The target was a rubrerythrin diiron-binding domain-containing protein from Chloroflexota.

Target sequence: MSIIFSGSELLEVALGIERNGAAFYQALAEKTKNNSARAIYEHLAAEEVKHLKTFQGMLDAVANYQPPEGYAEEYRLYLKSLVDSSVFTDVASARQIAARVSSEVEALDIGIQAEKDSILFYTEMKNLVKPADHQVILTIINQERDHLNQLSQLKKQCPKLGNPLKLEESER

Starting antibody Fv, numbered sequentially along each chain: VH: QVQLVQSGGGVVQPGRSLKLSCLASGYSTTFYDMNWVKQRPGRGLEWIGRIDLSKGDTHYNQDFKDRFTISRDKSKNTLYLQMNSLRPEDTAVYYCAREFYLEPEDWGQGTLVTVSS VL: DIQMTQSPSTLSASVGDRVTITCKASENISIKLSWYQQKPGKAPKLLIYGAKSLDTGVPSRFSGSGSGTDFTLTISSLQPDDFATYYCGQGSNNRFTFGQGTKVEVK

Backbone model:
């Protein structure tokens, strides 16, 4: 199989990354019984959906996008390795992983890895998209960095929270 | 788990108006686009339009833009379809659907609207 | 403004048959195609997104393929639960367009 990352293929990968992340965080938000953790997961899922719309718009407009030739072969192998080593392979896998987690720490560790996966891929992808899209990609990278920070802070609070994934929903 | 519960349908005379409701429950509904879809008896699916529940931005199929308006009430997690100047060809089941993966994924149960004299 | 044309409009099949439904877009939509299943009196159910990715809980006998303008839904071995109407859909340019549907009937 040849490794080809045209502009449209890069954006198709980005769409997949965002779909998978959104599905993971949505599933965590539905599962957790801690209102503070739920709010964070809902925010993260909504941010991933915003990124989906952004990448969709880029894919709609990508008629003549071409990555730099000088990095094509070796760099494409590296990009494929990043994609193949991602924690999520599709939406069903992401939802299943979320359903299987047994603790908040486990959930947060998986989320942290997913944010790292996206940061790595988008950092490389920025070098390959057309210059008009660089600032938009950089904005998304910075938002993923903020997500990593938010998850890391919540993880540090886990001993104080007990097991937030087991808290009962409020009854009214 | 997201649930979409629809209401507001019924029998109405031509020329009248009707407002359909779609009540969303779940933690992700306020951040996603919502869609309305029409299906005439024995016919296919027809997309009416979408609304961003956060910003209120709307996009419509041009066939509906003049008579149908999509709106929401964020405080009630409710999506609305206002249908004006109803015609017999508006007789259909109307679905609301949450868009998550750029495609409608979670669907309401459908609301029947019958326009007859 | 993108039109989606499905074929066939109706298909008669028996349990165990391999079923193939096609969908053509009037312009290139990349992989932005989804497939839906609808049974009488029920809401549509998403089967496939991104041309080939199965939604959660969809049986592996369903598969999607294609990119650009030509797309295919395949049911490898039809089951009794699969008699239904199938729609393709696309969501480019902030609009959504359904195909006209393919009814899969008992032979």
């Amino acid at each position: 199989m040849s490794i080809i990352f045209s502009g449209s293929e890069l954006l198709e990968v980005a769409l997949g990354i965002e779909r998978n992340g959104a599905a993971f965080y949505q599933a965590l938000a539905e599962k957790t019984k801690n209102n503070s953790a739920r709010a964070i997961y809902e925010h993260l899922a909504a941010e991933e959906v915003k990124h989906l719309k952004t990448f969709q718009g880029m894919l709609d407009a990508v008629a003549n996008y071409q990555p730099p030739e000088g990095y094509a072969e070796e760099y494409r192998l590296y990009l494929k390795s990043l994609v193949d080593s991602s924690v999520f392979t599709d939406v069903a896998s992401a939802r299943q992983i979320a359903a299987r987690v047994s603790s908040e720490v486990e959930a947060l560790d998986i989320g942290i890895q997913a944010e790292k996966d996206s940061i790595l891929f988008y950092t490389e992808m920025k070098n390959l998209v057309k210059p008009a899209d660089h600032q938009v990609i950089l904005t998304i990278i910075n938002q993923e960095r903020d997500h990593l920070n938010q998850l890391s802070q919540l993880k540090k609070q886990c001993p104080k929270l007990g097991n937030p994934l087991k808290l009962e929903e409020s009854e009214r | 788990q997201v649930q979409l519960v629809q209401s507001g349908g019924g029998v109405v005379q031509p020329g009248r108006s009707l407002k359909l409701s779609c009540l969303a429950s779940g933690y992700s509904t306020t951040f996603y686009d919502m869609n309305w879809v029409k299906q005439r008896p024995g016919r296919g699916l027809e997309w009416i339009g979408r609304i961003d529940l956060s910003k209120g931005d709307t996009h419509y199929n041009q066939d509906f833009k003049d008579r149908f308006t999509i709106s929401r009430d964020k405080s009630k997690n409710t999506l609305y379809l206002q249908m004006n100047s109803l015609r017999p060809e508006d007789t259909a089941v109307y679905y609301c659907a949450r868009e998550f993966y750029l495609e409608p994924e979670d669907w309401g149960q459908g609301t029947l609207v019958t326009v007859s004299s | 403004d993108i039109q989606m044309t499905q074929s066939p409009s109706t298909l008669s099949a028996s349990v165990g048959d391999r079923v193939t439904i096609t969908c053509k877009a009037s312009e290139n939509i990349s992989i932005k195609l989804s497939w839906y299943q609808q049974k009488p009196g029920k809401a549509p159910k998403l089967l496939i997104y991104g041309a080939k990715s199965l939604d959660t809980g969809v049986p592996s006998r369903f598969s999607g393929s294609g990119s650009g303008t030509d797309f295919t839904l395949t049911i490898s071995s039809l089951q009794p639960d699969d008699f239904a109407t199938y729609y393709c859909g696309q969501g480019s340019n902030n609009r959504f367009t359904f195909g006209q549907g393919t009814k899969v009937e008992v032979k």

All structures and binding outcomes here were predicted by computation, and none was checked by experiment.

## Variant 1: VH E105Q + VL S30K

VH E105Q + VL S30K was predicted to be binding-neutral against the starting design, which remained the reference. VH Gln105 gave up the glutamate's salt bridge to target Arg95, and VH Tyr101 and VL Asp55 also lost hold of that arginine. VL Lys30 still lay against target Leu59, but traded the serine's hydrogen bond to Glu12 for one to the Val62 backbone. The two mutations may have offset each other.

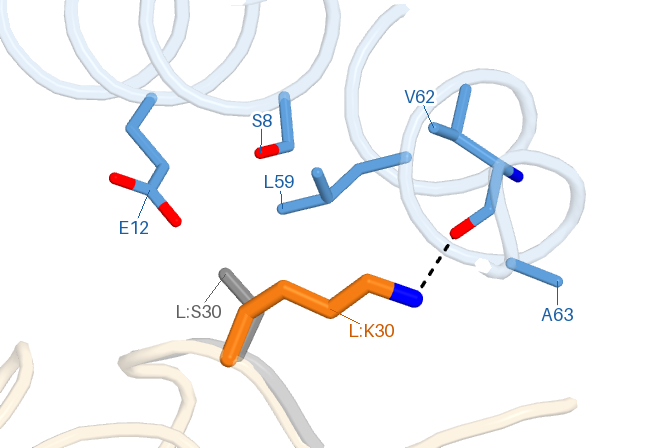
VL S30K, with the old side chain gray, the new one orange, and target residues including Glu12, Leu59 and Val62 blue. Dashes in these pictures mark polar contacts in a single prediction; the text counts only contacts that most of the models share.

## Variant 2: VH Y101E

My guess from the modeling is that VH Y101E greatly weakened binding. The tyrosine, in CDR-H3, had rested against target Arg19, Ala23, Val91 and Arg95, with hydrogen bonds to both arginines. With glutamate, the complex could not be placed reliably. An acid looks attractive beside two arginines, but it probably could not replace the ring's nonpolar packing, and partly burying a charge is costly.

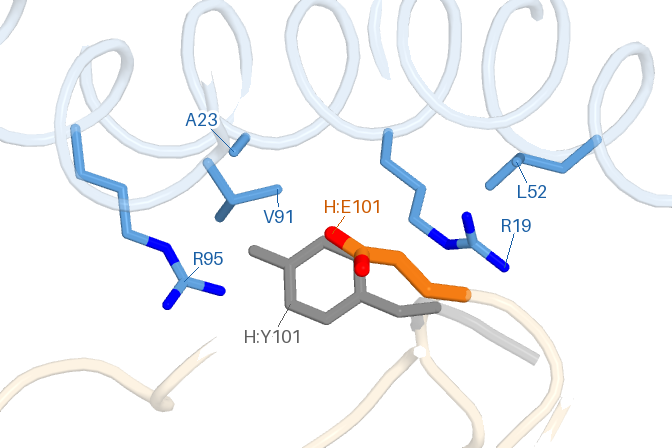
VH Y101E among target Arg19, Ala23, Leu52, Val91 and Arg95.

## Variant 3: VL S30G + VL K32S

Introducing VL S30G + VL K32S lowered the predicted affinity. In CDR-L1, VL Ser30 had hydrogen-bonded to target Glu12, while VL Lys32 had stretched across target Gln56 and Leu59 and paired with Asp60. Shortening both may have removed too much contact, or glycine may have loosened the loop. No dependable structure emerged to distinguish these explanations.

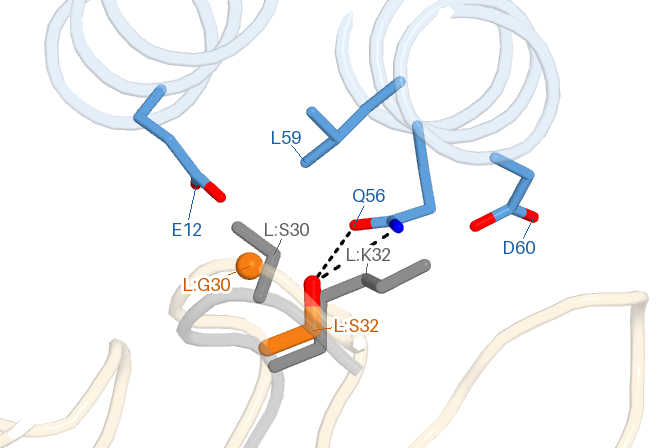
VL S30G + VL K32S beside target Glu12, Gln56, Leu59 and Asp60.

## Variant 4: VH L102R

Modeling suggested that, with VH L102R, the binder lost much of its affinity. The leucine had nestled against target Leu52, Lys53 and Gln56, where even the polar residues offer nonpolar stems. Arginine is longer and charged, and presumably fitted poorly so near target Lys53, although the variant's binding geometry was uncertain.

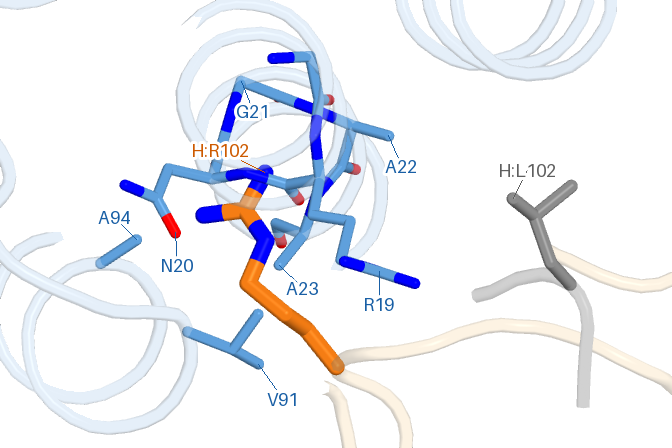
VH L102R laid onto the reference's pose, with target Arg19, Asn20, Ala22, Ala23 and Val91.

## Variant 5: VH Y27F + VL S30Y

The VH Y27F + VL S30Y variant was expected to bind far less avidly than the reference. One mutation removed the hydroxyl from a ring that had leaned on target Glu30. The other put a bulky ring where serine had met target Glu12 and Leu59. Crowding there is plausible, but without a trustworthy complex or separate tests, I cannot blame either mutation.

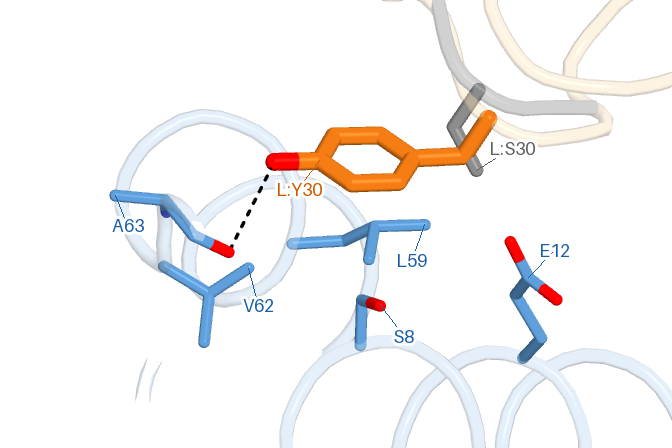
VL S30Y near target Glu12, Leu59 and Val62.

## Variant 6: VH F100L + VL S30K

VH F100L + VL S30K was a predicted gain for binding and became the reference. VH Phe100 had covered target Ala22, Ala23, Gln26 and Val49, whereas leucine only grazed the surface. Its neighbor VH Tyr101 picked up packing against target Ala22 and Leu52 and a hydrogen bond to Gln26, while losing its packing on Arg95. The smaller residue may thus have let CDR-H3 settle differently.

VL Lys30 gave up the serine's bond to target Glu12, but lay along Leu59 and hydrogen-bonded to its backbone. Lysine suits such a helix end, where carbonyl groups are often exposed. Neither mutation was tested alone, so the credit belongs to the pair.

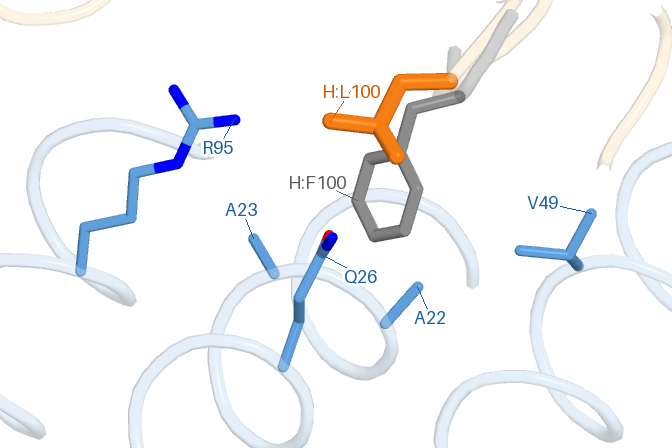
VH F100L with target Ala22, Ala23, Gln26, Val49 and Arg95.

## Variant 7: VH Y101L

My reading of the prediction is that VH Y101L strengthened binding, and it was carried forward. The tyrosine had contacted target Ala22, Ala23 and Leu52 and hydrogen-bonded to Gln26 and Arg95. Leucine instead sat against target Arg19, Leu52 and Val91. Meanwhile, VH Leu100 gained a backbone hydrogen bond to target Gln26, and VH Arg50 came close to the similarly charged target Lys53. Taken with the glutamate result, this suggests that nonpolar packing mattered more here than the ring or its hydroxyl.

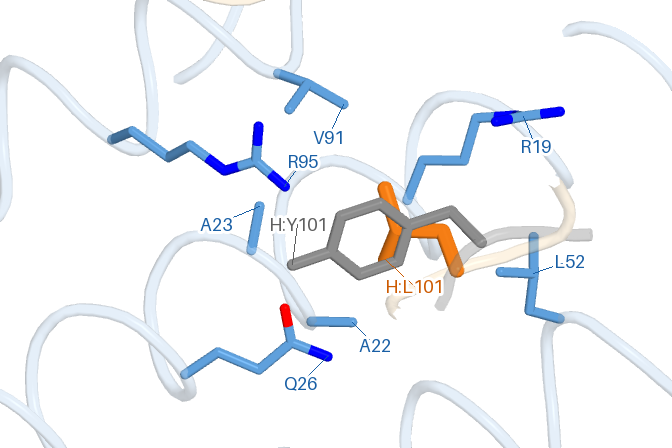
VH Y101L among target Arg19, Ala22, Ala23, Gln26, Leu52 and Val91.

## Variant 8: VL T56Y

Putting VL T56Y into the binder sharply lowered its computed affinity. Threonine had both touched and hydrogen-bonded to target Arg95, whereas tyrosine contacted Ala92 and Arg95 without that bond. Elsewhere, VH Leu101 gained a backbone hydrogen bond to target Arg19, but VH Leu102 lost contact with that arginine and VL Lys30 lost its bond to target Leu59. The larger ring may have nudged the whole Fv out of position.

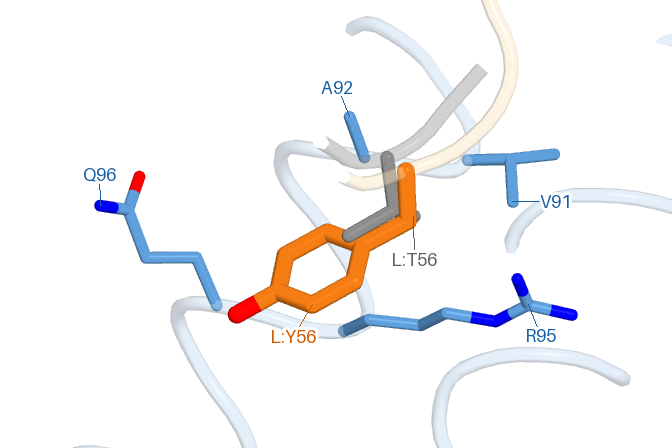
VL T56Y beside target Val91, Ala92, Arg95 and Gln96.

## Variant 9: VH L102F

With VH L102F, modeling pointed to a large loss of affinity. In the reference, the leucine was surrounded by target Arg19, Leu52, Lys53 and Gln56, and phenylalanine yielded no convincing bound arrangement. Being hydrophobic was apparently not enough, perhaps because a broad, flat ring could not fit the space.

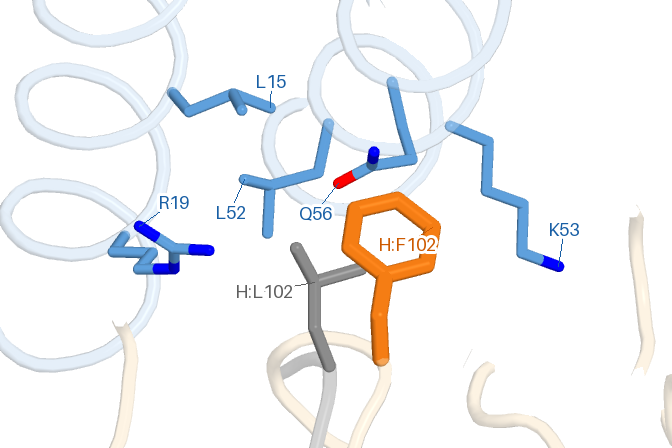
VH L102F with target Leu15, Arg19, Leu52, Lys53 and Gln56.

## Variant 10: VH R50Q + VL S92F

The VH R50Q + VL S92F variant was predicted to bind much less tightly than the reference. VH Gln50 removed the positive charge near target Lys53 but made no lasting contact. VL Phe92 pressed against target Asp60, which serine had only brushed. VH Leu102 lost target Arg19, VL Lys32 lost target Leu59, and VL Tyr49 lost its hydrogen bond to the target Val91 backbone. Covering a carboxylate with a nonpolar ring could be costly, though either mutation might have been responsible.

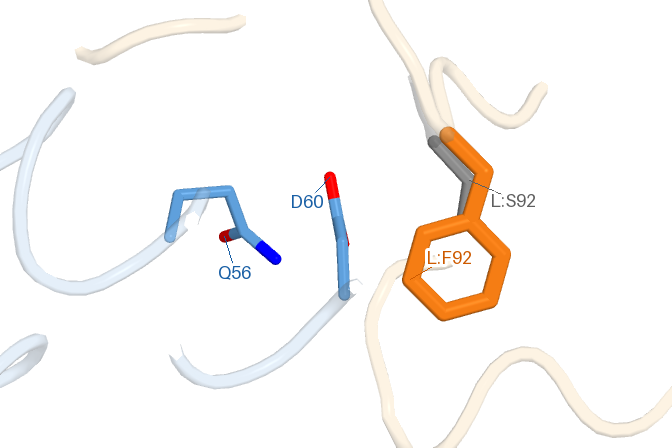
VL S92F next to target Gln56 and Asp60.

## Variant 11: VL I31L

VL I31L was a computed loss for binding. Isoleucine had packed against target Glu12, while leucine scarcely reached it. VH Leu101 also lost target Leu52, VH Leu102 lost target Arg19, and VL Lys30 lost its bond to target Val62. Since the two side chains are isomers, the branch near isoleucine's backbone probably helped set the local fit.

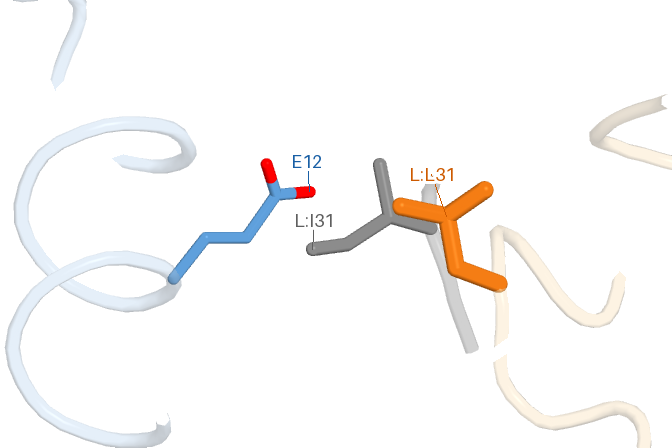
VL I31L beside target Glu12.

## Variant 12: VH L102P

Going by the model, I would guess that VH L102P severely weakened binding. No well-defined complex was obtained. Proline lacks the reach that let leucine span target Arg19, Leu52, Lys53 and Gln56, and it also restricts the backbone, so both packing and loop shape may have suffered.

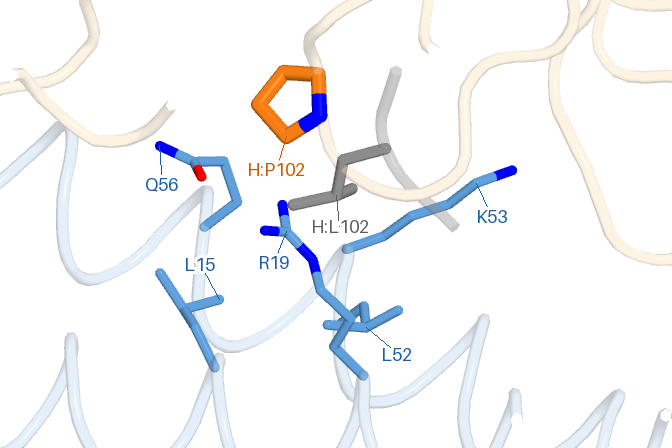
VH L102P among target Leu15, Arg19, Leu52, Lys53 and Gln56.

## Variant 13: VL K30R + VL G91A

Introducing VL K30R + VL G91A greatly reduced the predicted affinity. VL Arg30 stayed against target Leu59, with hydrogen bonds shifted from the backbone of Leu59 and Val62 to that of Val62 and Ala63. VL Ala91 lost the glycine's faint contact with target Gln56. In addition, VL Lys32 came away from target Leu59, and VL Asn93 lost its backbone bond to target Asp60. The light-chain loops may have been displaced, but these modest changes do not fully explain so large a drop.

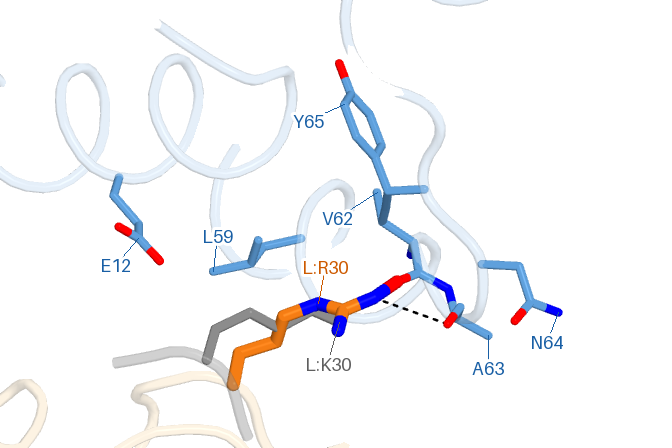
VL K30R near target Leu59, Val62, Ala63 and Asn64.

## Variant 14: VL K32S

Modeling suggested that the binder gained affinity with VL K32S, which joined the reference. Serine gave up the lysine's packing on target Gln56 and Leu59 and its salt bridge to Asp60, and hydrogen-bonded to Gln56 instead. An exposed salt bridge often contributes little, and a short side chain may have been cheaper to hold still. This casts suspicion on VL S30G in variant 3, although the surrounding sequence had also changed since then.

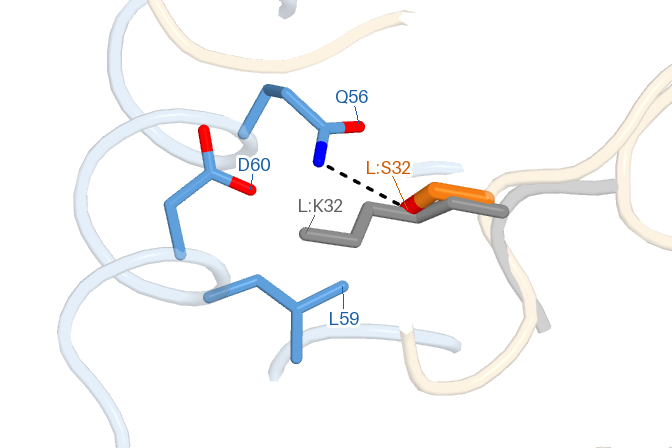
VL K32S with target Gln56, Leu59 and Asp60.

## Variant 15: VH Y27R

The VH Y27R variant was expected to bind about as well as the reference and was not kept. Arginine left the tyrosine's place on target Glu30 and formed a salt bridge with Glu42, but also lay against the target's positive Arg38. Attraction and repulsion may have roughly canceled.

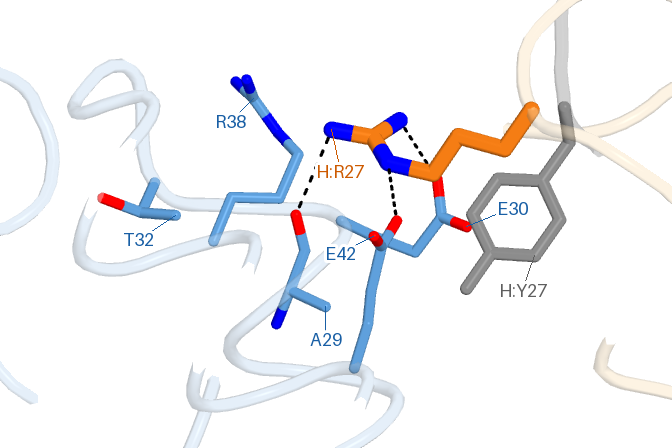
VH Y27R near target Glu30, Arg38 and Glu42.

## Variant 16: VH L100I

VH L100I was binding-neutral in the prediction, so leucine stayed. Both residues made the same backbone hydrogen bond to target Gln26, which probably explains why branching mattered little here. New contacts from VH Tyr27 to target Glu42 and from VH Tyr32 to target Val49 brought no clear benefit.

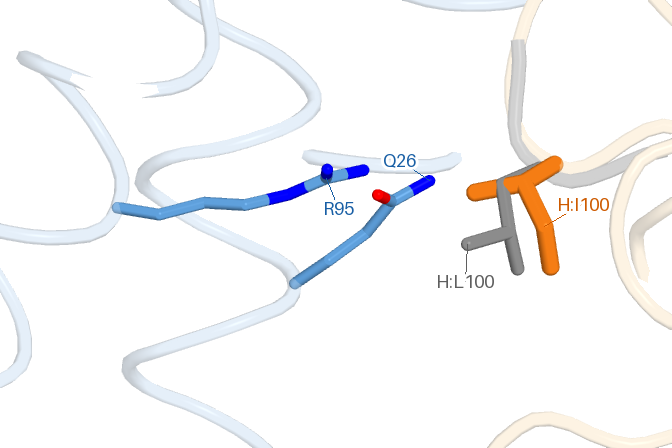
VH L100I with target Gln26 and Arg95.

## Variant 17: VH S54G + VL K30H

My guess from the computed result is that VH S54G + VL K30H left binding essentially unchanged, and the reference stood. VH Gly54 lost only a marginal contact with target Lys50. VL His30 preserved the lysine's packing and hydrogen bond at target Leu59, and rested on Val62 instead of bonding to it. Histidine seemed able to do much the same job.

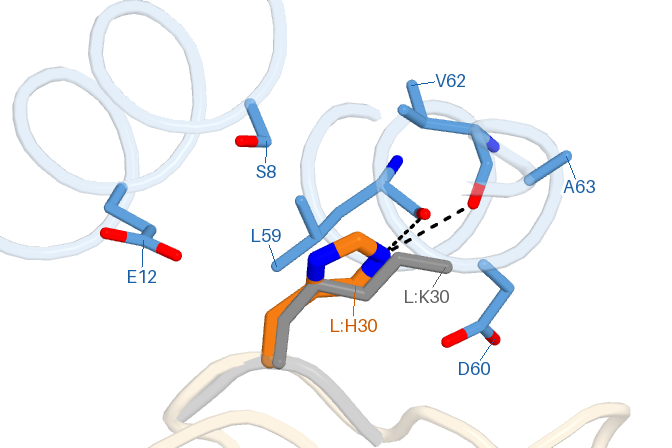
VL K30H beside target Glu12, Leu59, Asp60 and Val62.

## The final design and what the target favors

The best design was variant 14, carrying VH F100L + VH Y101L + VL S30K + VL K32S. It was predicted to bind far better than the starting Fv, with a confidently modeled interface.

Final sequence: VH: QVQLVQSGGGVVQPGRSLKLSCLASGYSTTFYDMNWVKQRPGRGLEWIGRIDLSKGDTHYNQDFKDRFTISRDKSKNTLYLQMNSLRPEDTAVYYCARELLLEPEDWGQGTLVTVSS VL: DIQMTQSPSTLSASVGDRVTITCKASENIKISLSWYQQKPGKAPKLLIYGAKSLDTGVPSRFSGSGSGTDFTLTISSLQPDDFATYYCGQGSNNRFTFGQGTKVEVK

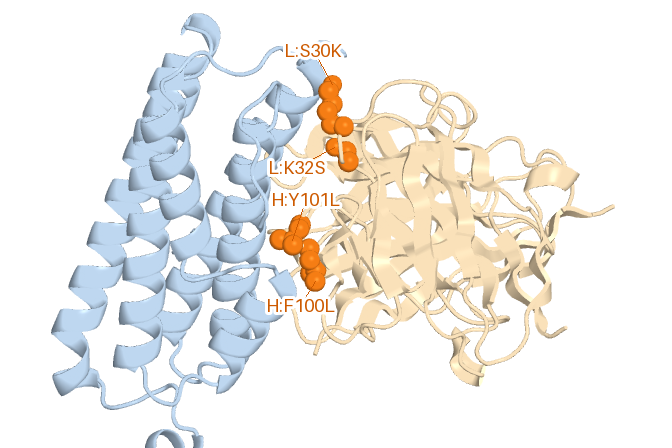
The whole final complex, with the target pale blue, the binder pale orange, and side chains that differ from the start as orange spheres.

The predictions favored medium-sized aliphatic residues in CDR-H3. VH Leu101 and Leu102 together covered target Arg19, Leu52, Lys53, Gln56 and Val91, while VH position 100 accepted leucine or isoleucine and bonded through its backbone. Acids surrounded this core, with VH Asp33 and Glu99 paired to target Lys53, VH Glu103 to target Arg19, and VH Glu105 and VL Asp55 to target Arg95. None of these acids was mutated alone, so their individual value is uncertain.

On VL, the models favored lysine or histidine at 30 to reach the target backbone near Leu59, isoleucine at 31 against target Glu12, serine at 32 for target Gln56, and threonine at 56 for target Arg95. They argued against glutamate at VH 101, against arginine, phenylalanine or proline at VH 102, and against leucine at VL 31 or tyrosine at VL 56. I would also be wary of tyrosine at VL 30 and extra bulk at VL 91 or 92, though that evidence came only from paired mutations.